Engineer: The target is a hemerythrin-like domain-containing protein: MSGPSLKKRDAHSSIHEAALNEARELRELFGKFLHEDQKEKATQVVEITIEHWESRTLKHAESEEEGLYKEIVEENNEMEKTVIQLTRDHDLMRRIVGEMKERLQTKEPDERMIMLIDSLIIIDEIHNEDEMNNLLSNSE

The starting antibody Fv, its heavy (HC) and light (LC) chains each numbered sequentially, is: VH: EVTLKESGPALVKPTQTLTLTCTFSGFSLSTSPGMVGWIRQPPGKALEWLANILSLGGKIYNPSLKNRLTISKDTSKNQVVLTMTNMDPVDTATYYCARLTITGIDVWGQGTMVTVSS VL: DIQMTQSPSSLSASVGDRVTITCLASEDISRLRAWYQQKPGKAPKLLIYAVDNLASGVPSRFSGSGSGTDYTLTISSLQPEDFATYYCQQSWDLPITFGGGTKVEIK

Here is the predicted structure of the unmutated complex.
């Protein structure tokens, strides 16, 4: 299979994988500073991590919800359930980032912060797989 | 396309405070991933990272220079400002504004040469 | 601070030569390492990030490799536009630090 449809899927997937790779590098760096008990550096990495998720991944998610997802449902009403499920993934990620921001204002980074970051990565991995398999392949 | 442009004085006397402004276009600090920051390069020497600022306001400084540096932003003007106090001839360098991510520095300004001498 | 030691500090080469530049970090820096090219009077330009990924627009004759503390930049067939100074960089610890540079000159 080749052509515009495959290239569109490849470009979309590439954007998501690049963002995930940076998130994974930030997670590794956070774990290092937390393990070394370097609290100021760990806090700085959390700030960078929150910036990454909000300004890149979740900004892209907002764009999908306002454009792509609506267009797909307009062309195929049967995709509405899938779009709702994919939007729920985004909402979970927003809630997790919200908790990260709140905790950072009142606490030094800890093991809960690791769990929150790992949850974001895992949810986004599952979300990207579901989006490619259940939404973009069906909307060709 | 993303561009960054440094502005500030070419000559500063010892003990004075240097103020550099980075003006950027093609992206907004409030809506774009990454950090904006400053790197300097003394003539014929290696690059030295100075400071970064995030769109959410977080600031990160080189520890060896932390007490001399202040970084701030004006999102309405798409500008980042660096101040460096108590300038000395060893601070003579080209100062670059840059966009950074954790994996690299992907956009550089043209640089501005700052000479510190009497 | 993580110190980055580049070698050689300079080298002379001819167009078509294979060039290898080495950067040694004072400790393991995982994958947060990059390479930059800088021509006289110009700002540096990102070549390689995260060990071996080519930055946008960088020719395939450039490659990065390495693990642990050792990291290399290779130019498979040197071109006239490749005569420049090259810097390695790590962002595994703060402050972010750079190597001392390797100047590649015409033989």
């Amino acid at each position: 299979m080749s052509g515009p449809s495959l290239k569109k899927r490849d470009a979309h997937s590439s954007i998501h994988e690049a963002a995930l790779n940076e998130a994974r590098e930030l997670r590794e760096l956070f774990g290092k500073f937390l393990h070394e008990d370097q609290k100021e550096k760990a806090t700085q990495v959390v700030e960078i991590t929150i910036e990454h998720w909000e300004s890149r991944t979740l900004k892209h998610a907002e764009s999908e919800e306002e454009g792509l997802y609506k267009e797909i449902v307009e062309e195929n009403n049967e995709m509405e359930k899938t779009v709702i499920q994919l939007t729920r993934d985004h909402d979970l990620m927003r809630r997790i980032v919200g908790e990260m921001k709140e905790r950072l204002q009142t606490k030094e980074p800890d093991e809960r912060m690791i769990m929150l970051i790992d949850s974001l990565i895992i949810i986004d991995e599952i979300h990207n797989e579901d989006e490619m398999n259940n939404l973009l392949s069906n909307s060709e | 396309e993303v561009t960054l442009k440094e502005s500030g004085p070419a000559l500063v006397k010892p003990t004075q405070t240097l103020t550099l402004t980075c003006t950027f276009s093609g992206f907004s600090l409030s809506t774009s991933p990454g950090m904006v920051g400053w790197i300097r390069q003394p003539p014929g020497k290696a690059l030295e990272w100075l400071a970064n600022i995030l769109s959410l306001g977080g600031k990160i400084y080189n520890p060896s220079l932390k007490n001399r540096l202040t970084i701030s932003k004006d999102t309405s003007k798409n500008q980042v400002v660096l101040t460096m106090t108590n300038m000395d001839p060893v601070d003579t360098a080209t100062y670059y504004c840059a966009r950074l991510t954790i994996t690299g520095i992907d956009v550089w300004g043209q640089g501005t040469m700052v000479t510190v001498s009497s | 601070d993580i110190q980055m030691t580049q070698s050689p500090s300079s080298l002379s080469a001819s167009v078509g030569d294979r060039v290898t530049i080495t950067c040694l970090a004072s400790e393991d820096i995982s994958r947060l390492r990059a390479w930059y090219q800088q021509k006289p009077g110009k700002a540096p330009k990102l070549l390689i990030y995260a060990v071996d990924n080519l930055a946008s627009g960088v020719p395939s004759r450039f490659s990065g490799s390495g693990s642990g503390t050792d990291y290399t930049l290779t130019i498979s067939s040197l071109q006239p536009e490749d005569f420049a100074t090259y810097y390695c960089q790590q962002s595994w610890d703060l402050p972010i630090t750079f190597g001392g540079g390797t100047k590649v000159e015409i033989k």

Analyst: All structures and binding outcomes discussed here are computed predictions, and none is a measurement.

Engineer: What happens in the first trial, with HC S32L, LC R31H and LC W92Y?

Analyst: It comes out far behind the start in the prediction. Originally, LC R31 forms a salt bridge with target E25, LC W92 lies against target E28, L29 and K32, and HC S32 only grazes the surface. The variant has no reliable pose, but a mostly neutral histidine and a smaller ring could weaken both LC contacts.

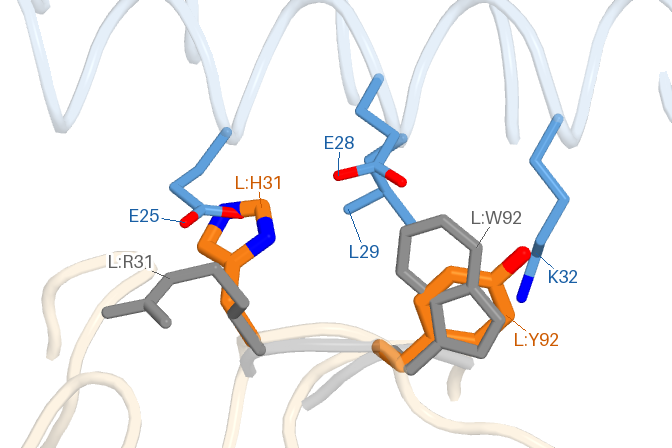
LC W92Y and R31H, overlaid on the earlier pose near target E25, E28, L29 and K32, with old side chains gray, new ones orange and target residues blue. In every panel, a dashed line is a polar contact in that particular model; the text goes by what most predictions agree on, which may be fewer bonds.

Engineer: And HC M35R, HC S55A and LC S30G?

Analyst: The prediction puts them far behind the start, which remains the incumbent. Two hydroxyls that hydrogen-bond to target E51 and E28 disappear, and a charge replaces the methionine resting on target I48. Any of these could matter, and the new contacts are uncertain.

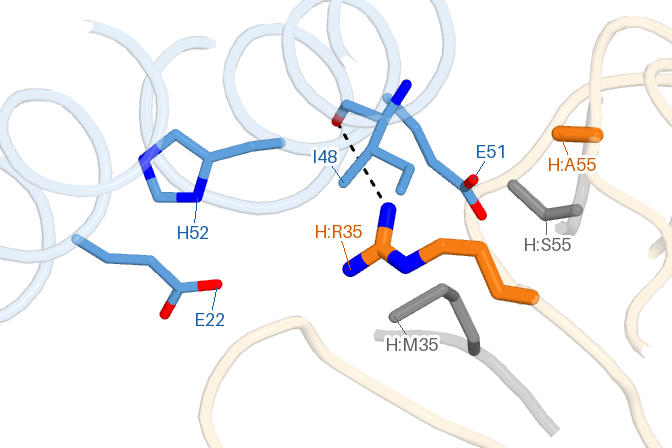
HC M35R and S55A with target E22, I48, E51 and H52.

Engineer: How does HC L56Y with LC D93E fare?

Analyst: The pair comes out far behind. In the incumbent, the HC L56 backbone hydrogen-bonds to target E51, while LC D93 touches target F33 and pairs with target K41. Glutamate preserves the charge, so added length or tyrosine's bulk may be responsible, though no dependable pose shows this.

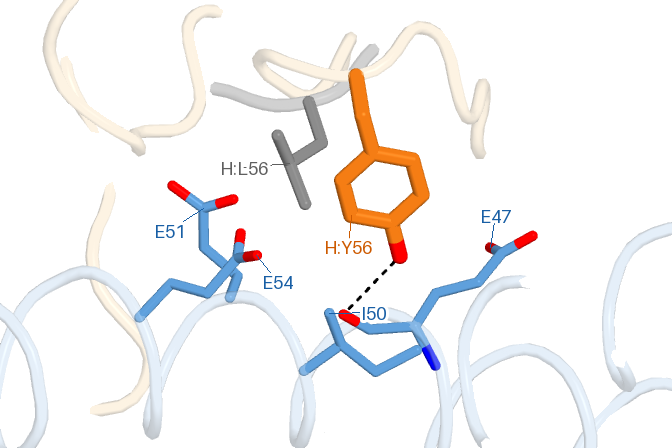
HC L56Y with target E47, I50, E51 and E54.

Engineer: What about HC P33S, HC S55A and LC S91G?

Analyst: This trial also lands far behind, without a settled pose. HC P33 normally meets target R56, HC S55 bonds to target E51, and LC S91 brushes target L29. Removing a proline and adding a glycine might loosen the loops, but the effects cannot be separated.

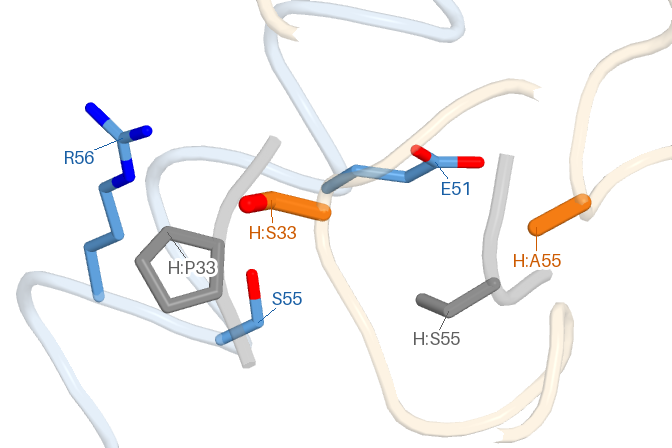
HC P33S and S55A with target E51, S55 and R56.

Engineer: Where do HC K59D, HC I102F and LC D93N leave the design?

Analyst: Far behind in the prediction. HC K59 has no lasting contact, but HC I102 fits against target L26 and L29, where a rigid ring might crowd. Asparagine also removes the charge that LC D93 offers target K41. Both explanations are tentative, since the variant cannot be placed reliably.

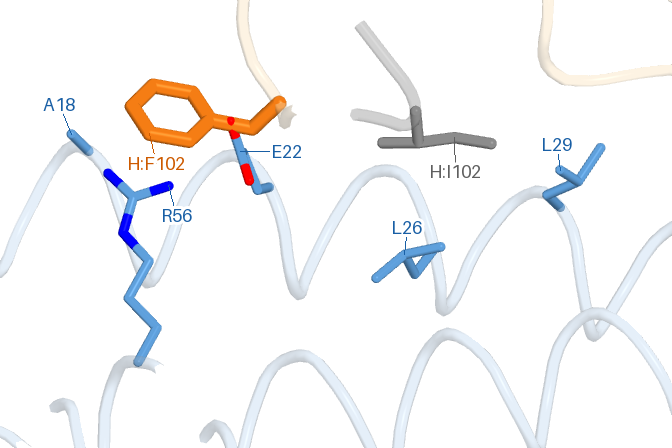
HC I102F, overlaid on the earlier pose, with target A18, E22, L26, L29 and R56.

Engineer: Suppose the substitutions are HC S55Y and LC W92Q?

Analyst: They come out far behind, with the binding geometry unresolved. Glutamine probably cannot match tryptophan's broad cover over target E28, L29 and K32. Tyrosine, meanwhile, puts a large ring where a small serine bonds to target E51.

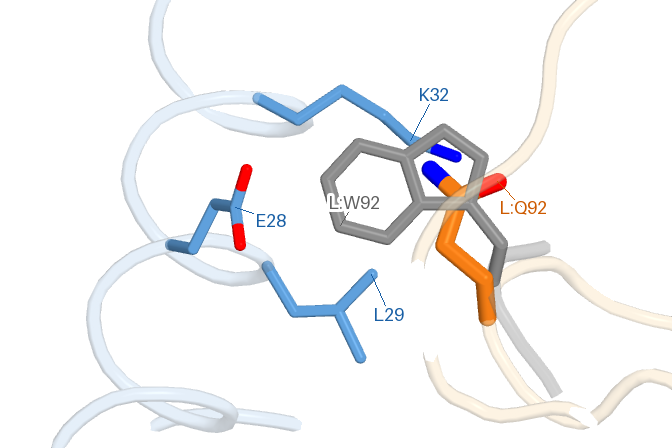
LC W92Q, overlaid on the earlier pose, with target E28, L29 and K32.

Engineer: What do LC I29V and LC P95E do?

Analyst: They come out ahead in the prediction, and both enter the incumbent. Neither original residue holds a steady contact, and nor does LC V29, but LC E95 gains a salt bridge with target K41. That charge pairing plausibly helps, although it is not isolated from the valine.

The HC contacts shift too. HC G34 gains a backbone hydrogen bond to target E51 as HC L56 loses its own, and HC S55 settles against that glutamate. HC L54 trades target E51 for Q44, and HC P33 leaves target R56.

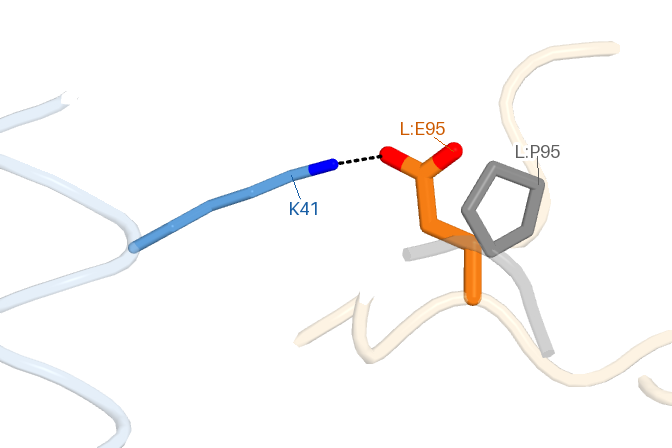
LC P95E with target K41.

Engineer: From that incumbent, how do LC R31H, W92I and D93K perform?

Analyst: The prediction leaves them far behind and offers no trustworthy pose. They remove the arginine paired with target E25 and the ring covering target L29. LC D93 now bonds to target K41 through the backbone, and a lysine there could repel that positive neighbour.

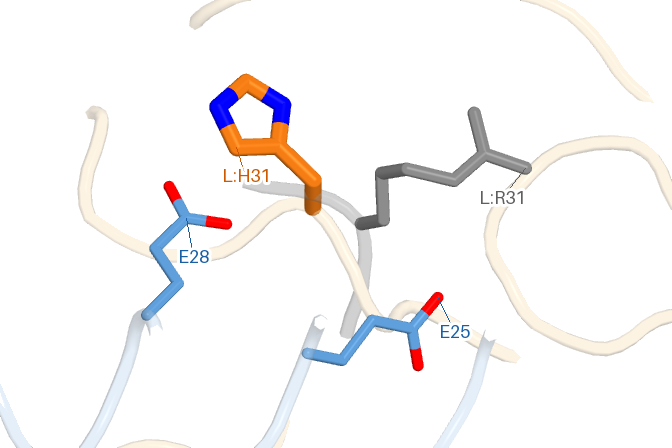
LC R31H, overlaid on the earlier pose, with target E25 and E28.

Engineer: And HC L56M, HC T103Q and LC L94Y?

Analyst: That set falls far behind. In the incumbent, HC L56 rests on target E47 and I50, HC T103 skims target E22 and E25, and LC L94 nestles among target L29, F33, K41 and V45. Tyrosine may overfill that largely hydrophobic patch, but without a credible pose the cause stays open.

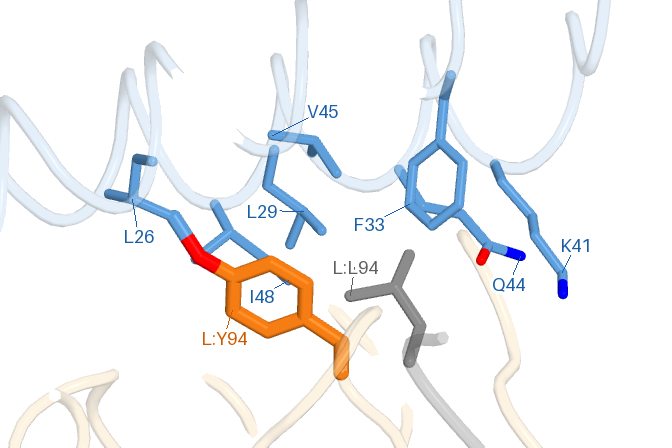
LC L94Y with target L29, F33, K41, V45 and neighbouring residues.

Engineer: What comes of HC M35E with LC L32I?

Analyst: The variant comes out far behind in the prediction. HC M35 sits against target I48 and LC L32 against target E25, whereas their replacements hardly reach those partners. A carboxylate is a poor match for isoleucine's hydrocarbon, and the altered branching at LC 32 may spoil the fit.

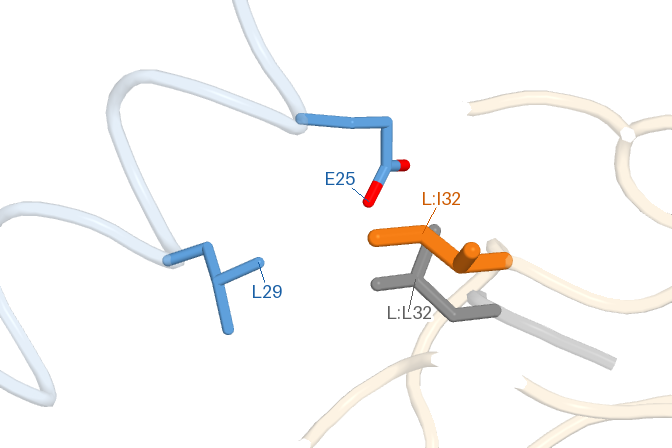
LC L32I with target E25 and L29.

Engineer: How about HC S32R and LC D93F?

Analyst: These finish far behind as well. HC S32 contacts target S55 in the incumbent, and LC D93 has its backbone bond to target K41. Both replacements are much larger, and one removes an acid near that lysine. Crowding or charge could explain it, but the new arrangement is uncertain.

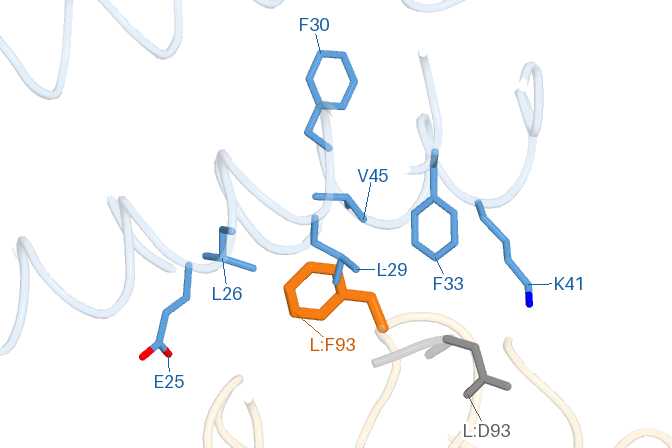
LC D93F, overlaid on the earlier pose, with target residues including L29, F33, K41 and V45.

Engineer: What is the result for HC L56F and HC G58W?

Analyst: They come out far behind the incumbent. Phenylalanine keeps contact with target E47 and exchanges target I50 for E51. Tryptophan spreads over target E40, Q44 and E47, but glycine's backbone hydrogen bond to E47 is gone. HC P33 also picks up target S55, and LC L94 target Q44. Aromatic bulk on this acidic surface may not repay the lost bond and the displaced water.

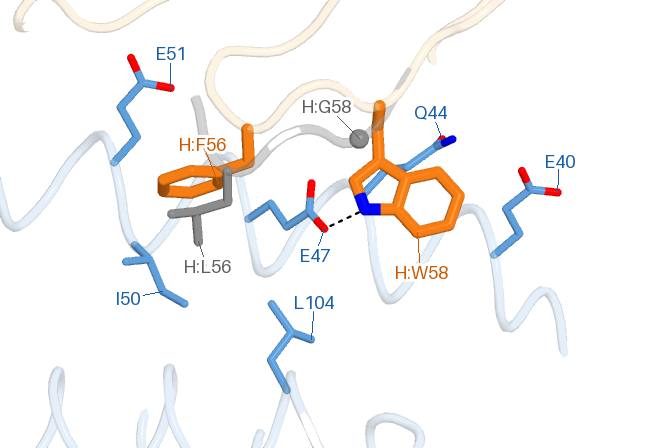
HC L56F and G58W with target E40, Q44, E47, I50, E51 and L104.

Engineer: Where do HC P33G, S55A and G58S land?

Analyst: Ahead in the prediction, so all three carry forward. HC S58 hydrogen-bonds to target E47, replacing glycine's backbone bond. HC A55 still leans on target E51 without serine's hydrogen bond, and HC G33 grazes E51 as proline does. A backbone bond from HC K59 to target Q44 disappears.

These contacts do not explain the gain. The result does show that HC S55A, present in two losing trials, is tolerated in this setting.

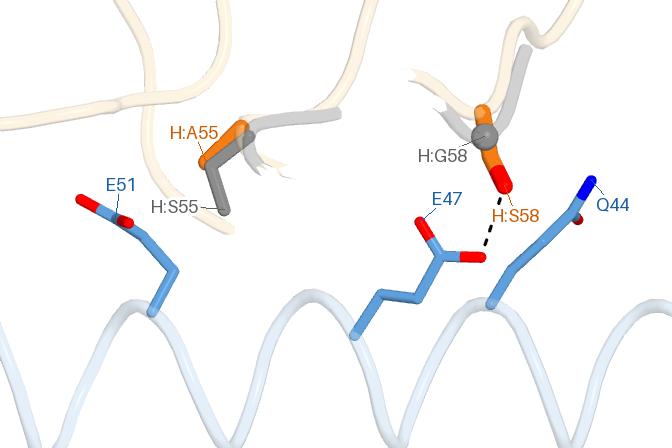
HC S55A and G58S with target Q44, E47 and E51.

Engineer: What follows from HC M35I, T103Q and D106H?

Analyst: This combination comes out ahead and becomes the incumbent. Where threonine scarcely reaches, HC Q103 lies against target E22 and E25 and hydrogen-bonds to E25. HC I35 preserves the hydrophobic contact with target I48, and HC 106 has no steady contact before or after. HC I102 gains target E25 and I48 while giving up L29.

Glutamine's reach and its amide donor seem well suited to those acids. Still, it cannot take sole credit, and the same substitution loses alongside HC L56M and LC L94Y.

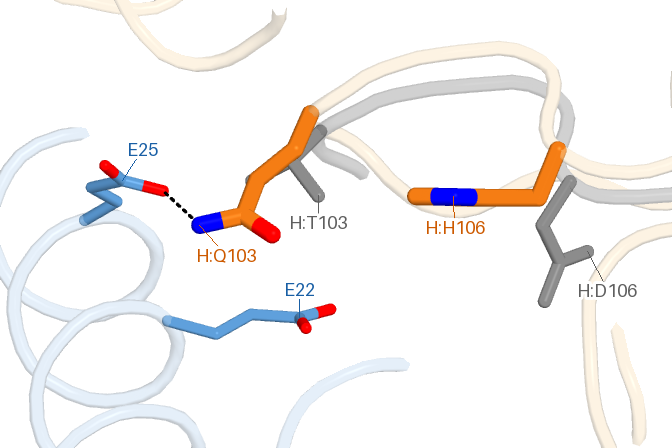
HC T103Q and D106H with target E22 and E25.

Engineer: And HC T101N with HC Q103Y?

Analyst: The prediction places them behind the incumbent. Tyrosine still covers target E22 and E25 but lacks the hydrogen bond, and asparagine only brushes E22, where threonine sits snugly. HC I102 also loses target E25. Added packing between LC E95 and target K41 apparently does not compensate.

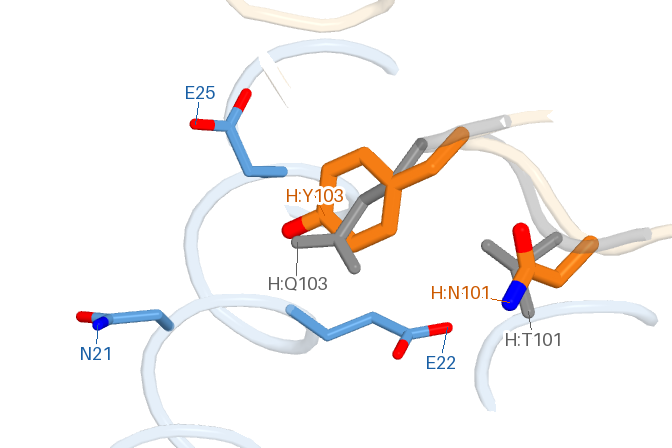
HC Q103Y and T101N with target N21, E22 and E25.

Engineer: How do HC G33K, L56N and S58Y compare?

Analyst: They come out far behind, with no convincing pose. The incumbent holds target E47 through HC L56 packing and the HC S58 hydrogen bond, and both may be disrupted. Lysine might pair with target E51, which HC G33 barely reaches, but nothing shows that it does.

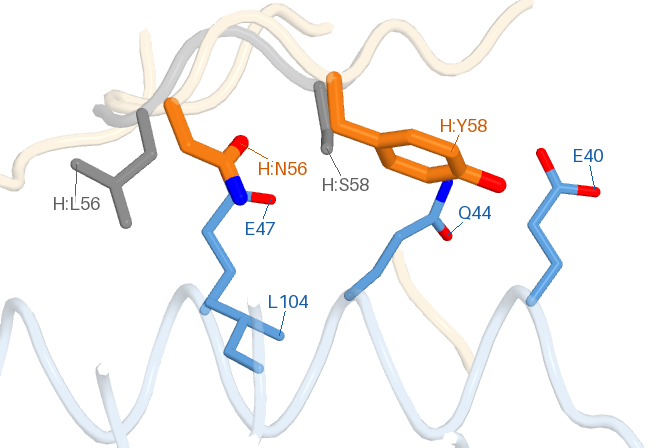
HC L56N and S58Y, overlaid on the earlier pose, with target E40, Q44, E47 and L104.

Engineer: Which design is best overall?

Analyst: The incumbent carrying LC I29V and P95E with HC P33G, M35I, S55A, G58S, T103Q and D106H. It comes out far ahead of the start in the prediction, with a confidently modelled interface.

Its sequence is: VH: EVTLKESGPALVKPTQTLTLTCTFSGFSLSTSGGIVGWIRQPPGKALEWLANILALGSKIYNPSLKNRLTISKDTSKNQVVLTMTNMDPVDTATYYCARLTIQGIHVWGQGTMVTVSS VL: DIQMTQSPSSLSASVGDRVTITCLASEDVSRLRAWYQQKPGKAPKLLIYAVDNLASGVPSRFSGSGSGTDYTLTISSLQPEDFATYYCQQSWDLEITFGGGTKVEIK

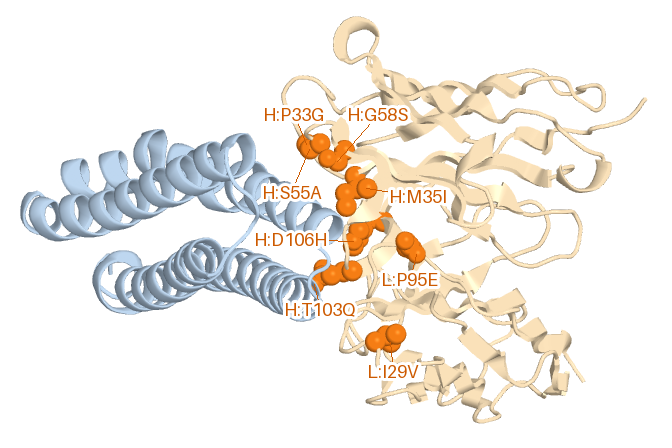
The final complex, with the target pale blue, the binder pale orange and side chains that differ from the start as orange spheres.

Engineer: What does this target want from a binder?

Analyst: The predictions favor aliphatic side chains on the hydrophobic parts of its helices: HC I35 and I102 on target I48, HC L54 alongside, and LC L94 among target L29, F33 and V45. The broad ring of LC W92 covers target E28, L29 and K32.

Around these, they favor matched polar partners. LC R31 and HC Q103 engage target E25, HC T101 rests on target E22, and LC S30 bonds to target E28. HC S58 bonds to target E47 and the HC G34 backbone to target E51. Target K41 takes a salt bridge from LC E95 and a backbone bond from LC D93.

The predictions disfavor charge at HC 35, aromatic rings at HC 55, 56, 58, 102 or 103, and replacement of LC R31, W92, D93 or L94. Every trial combines substitutions, so these preferences at single positions remain inferences.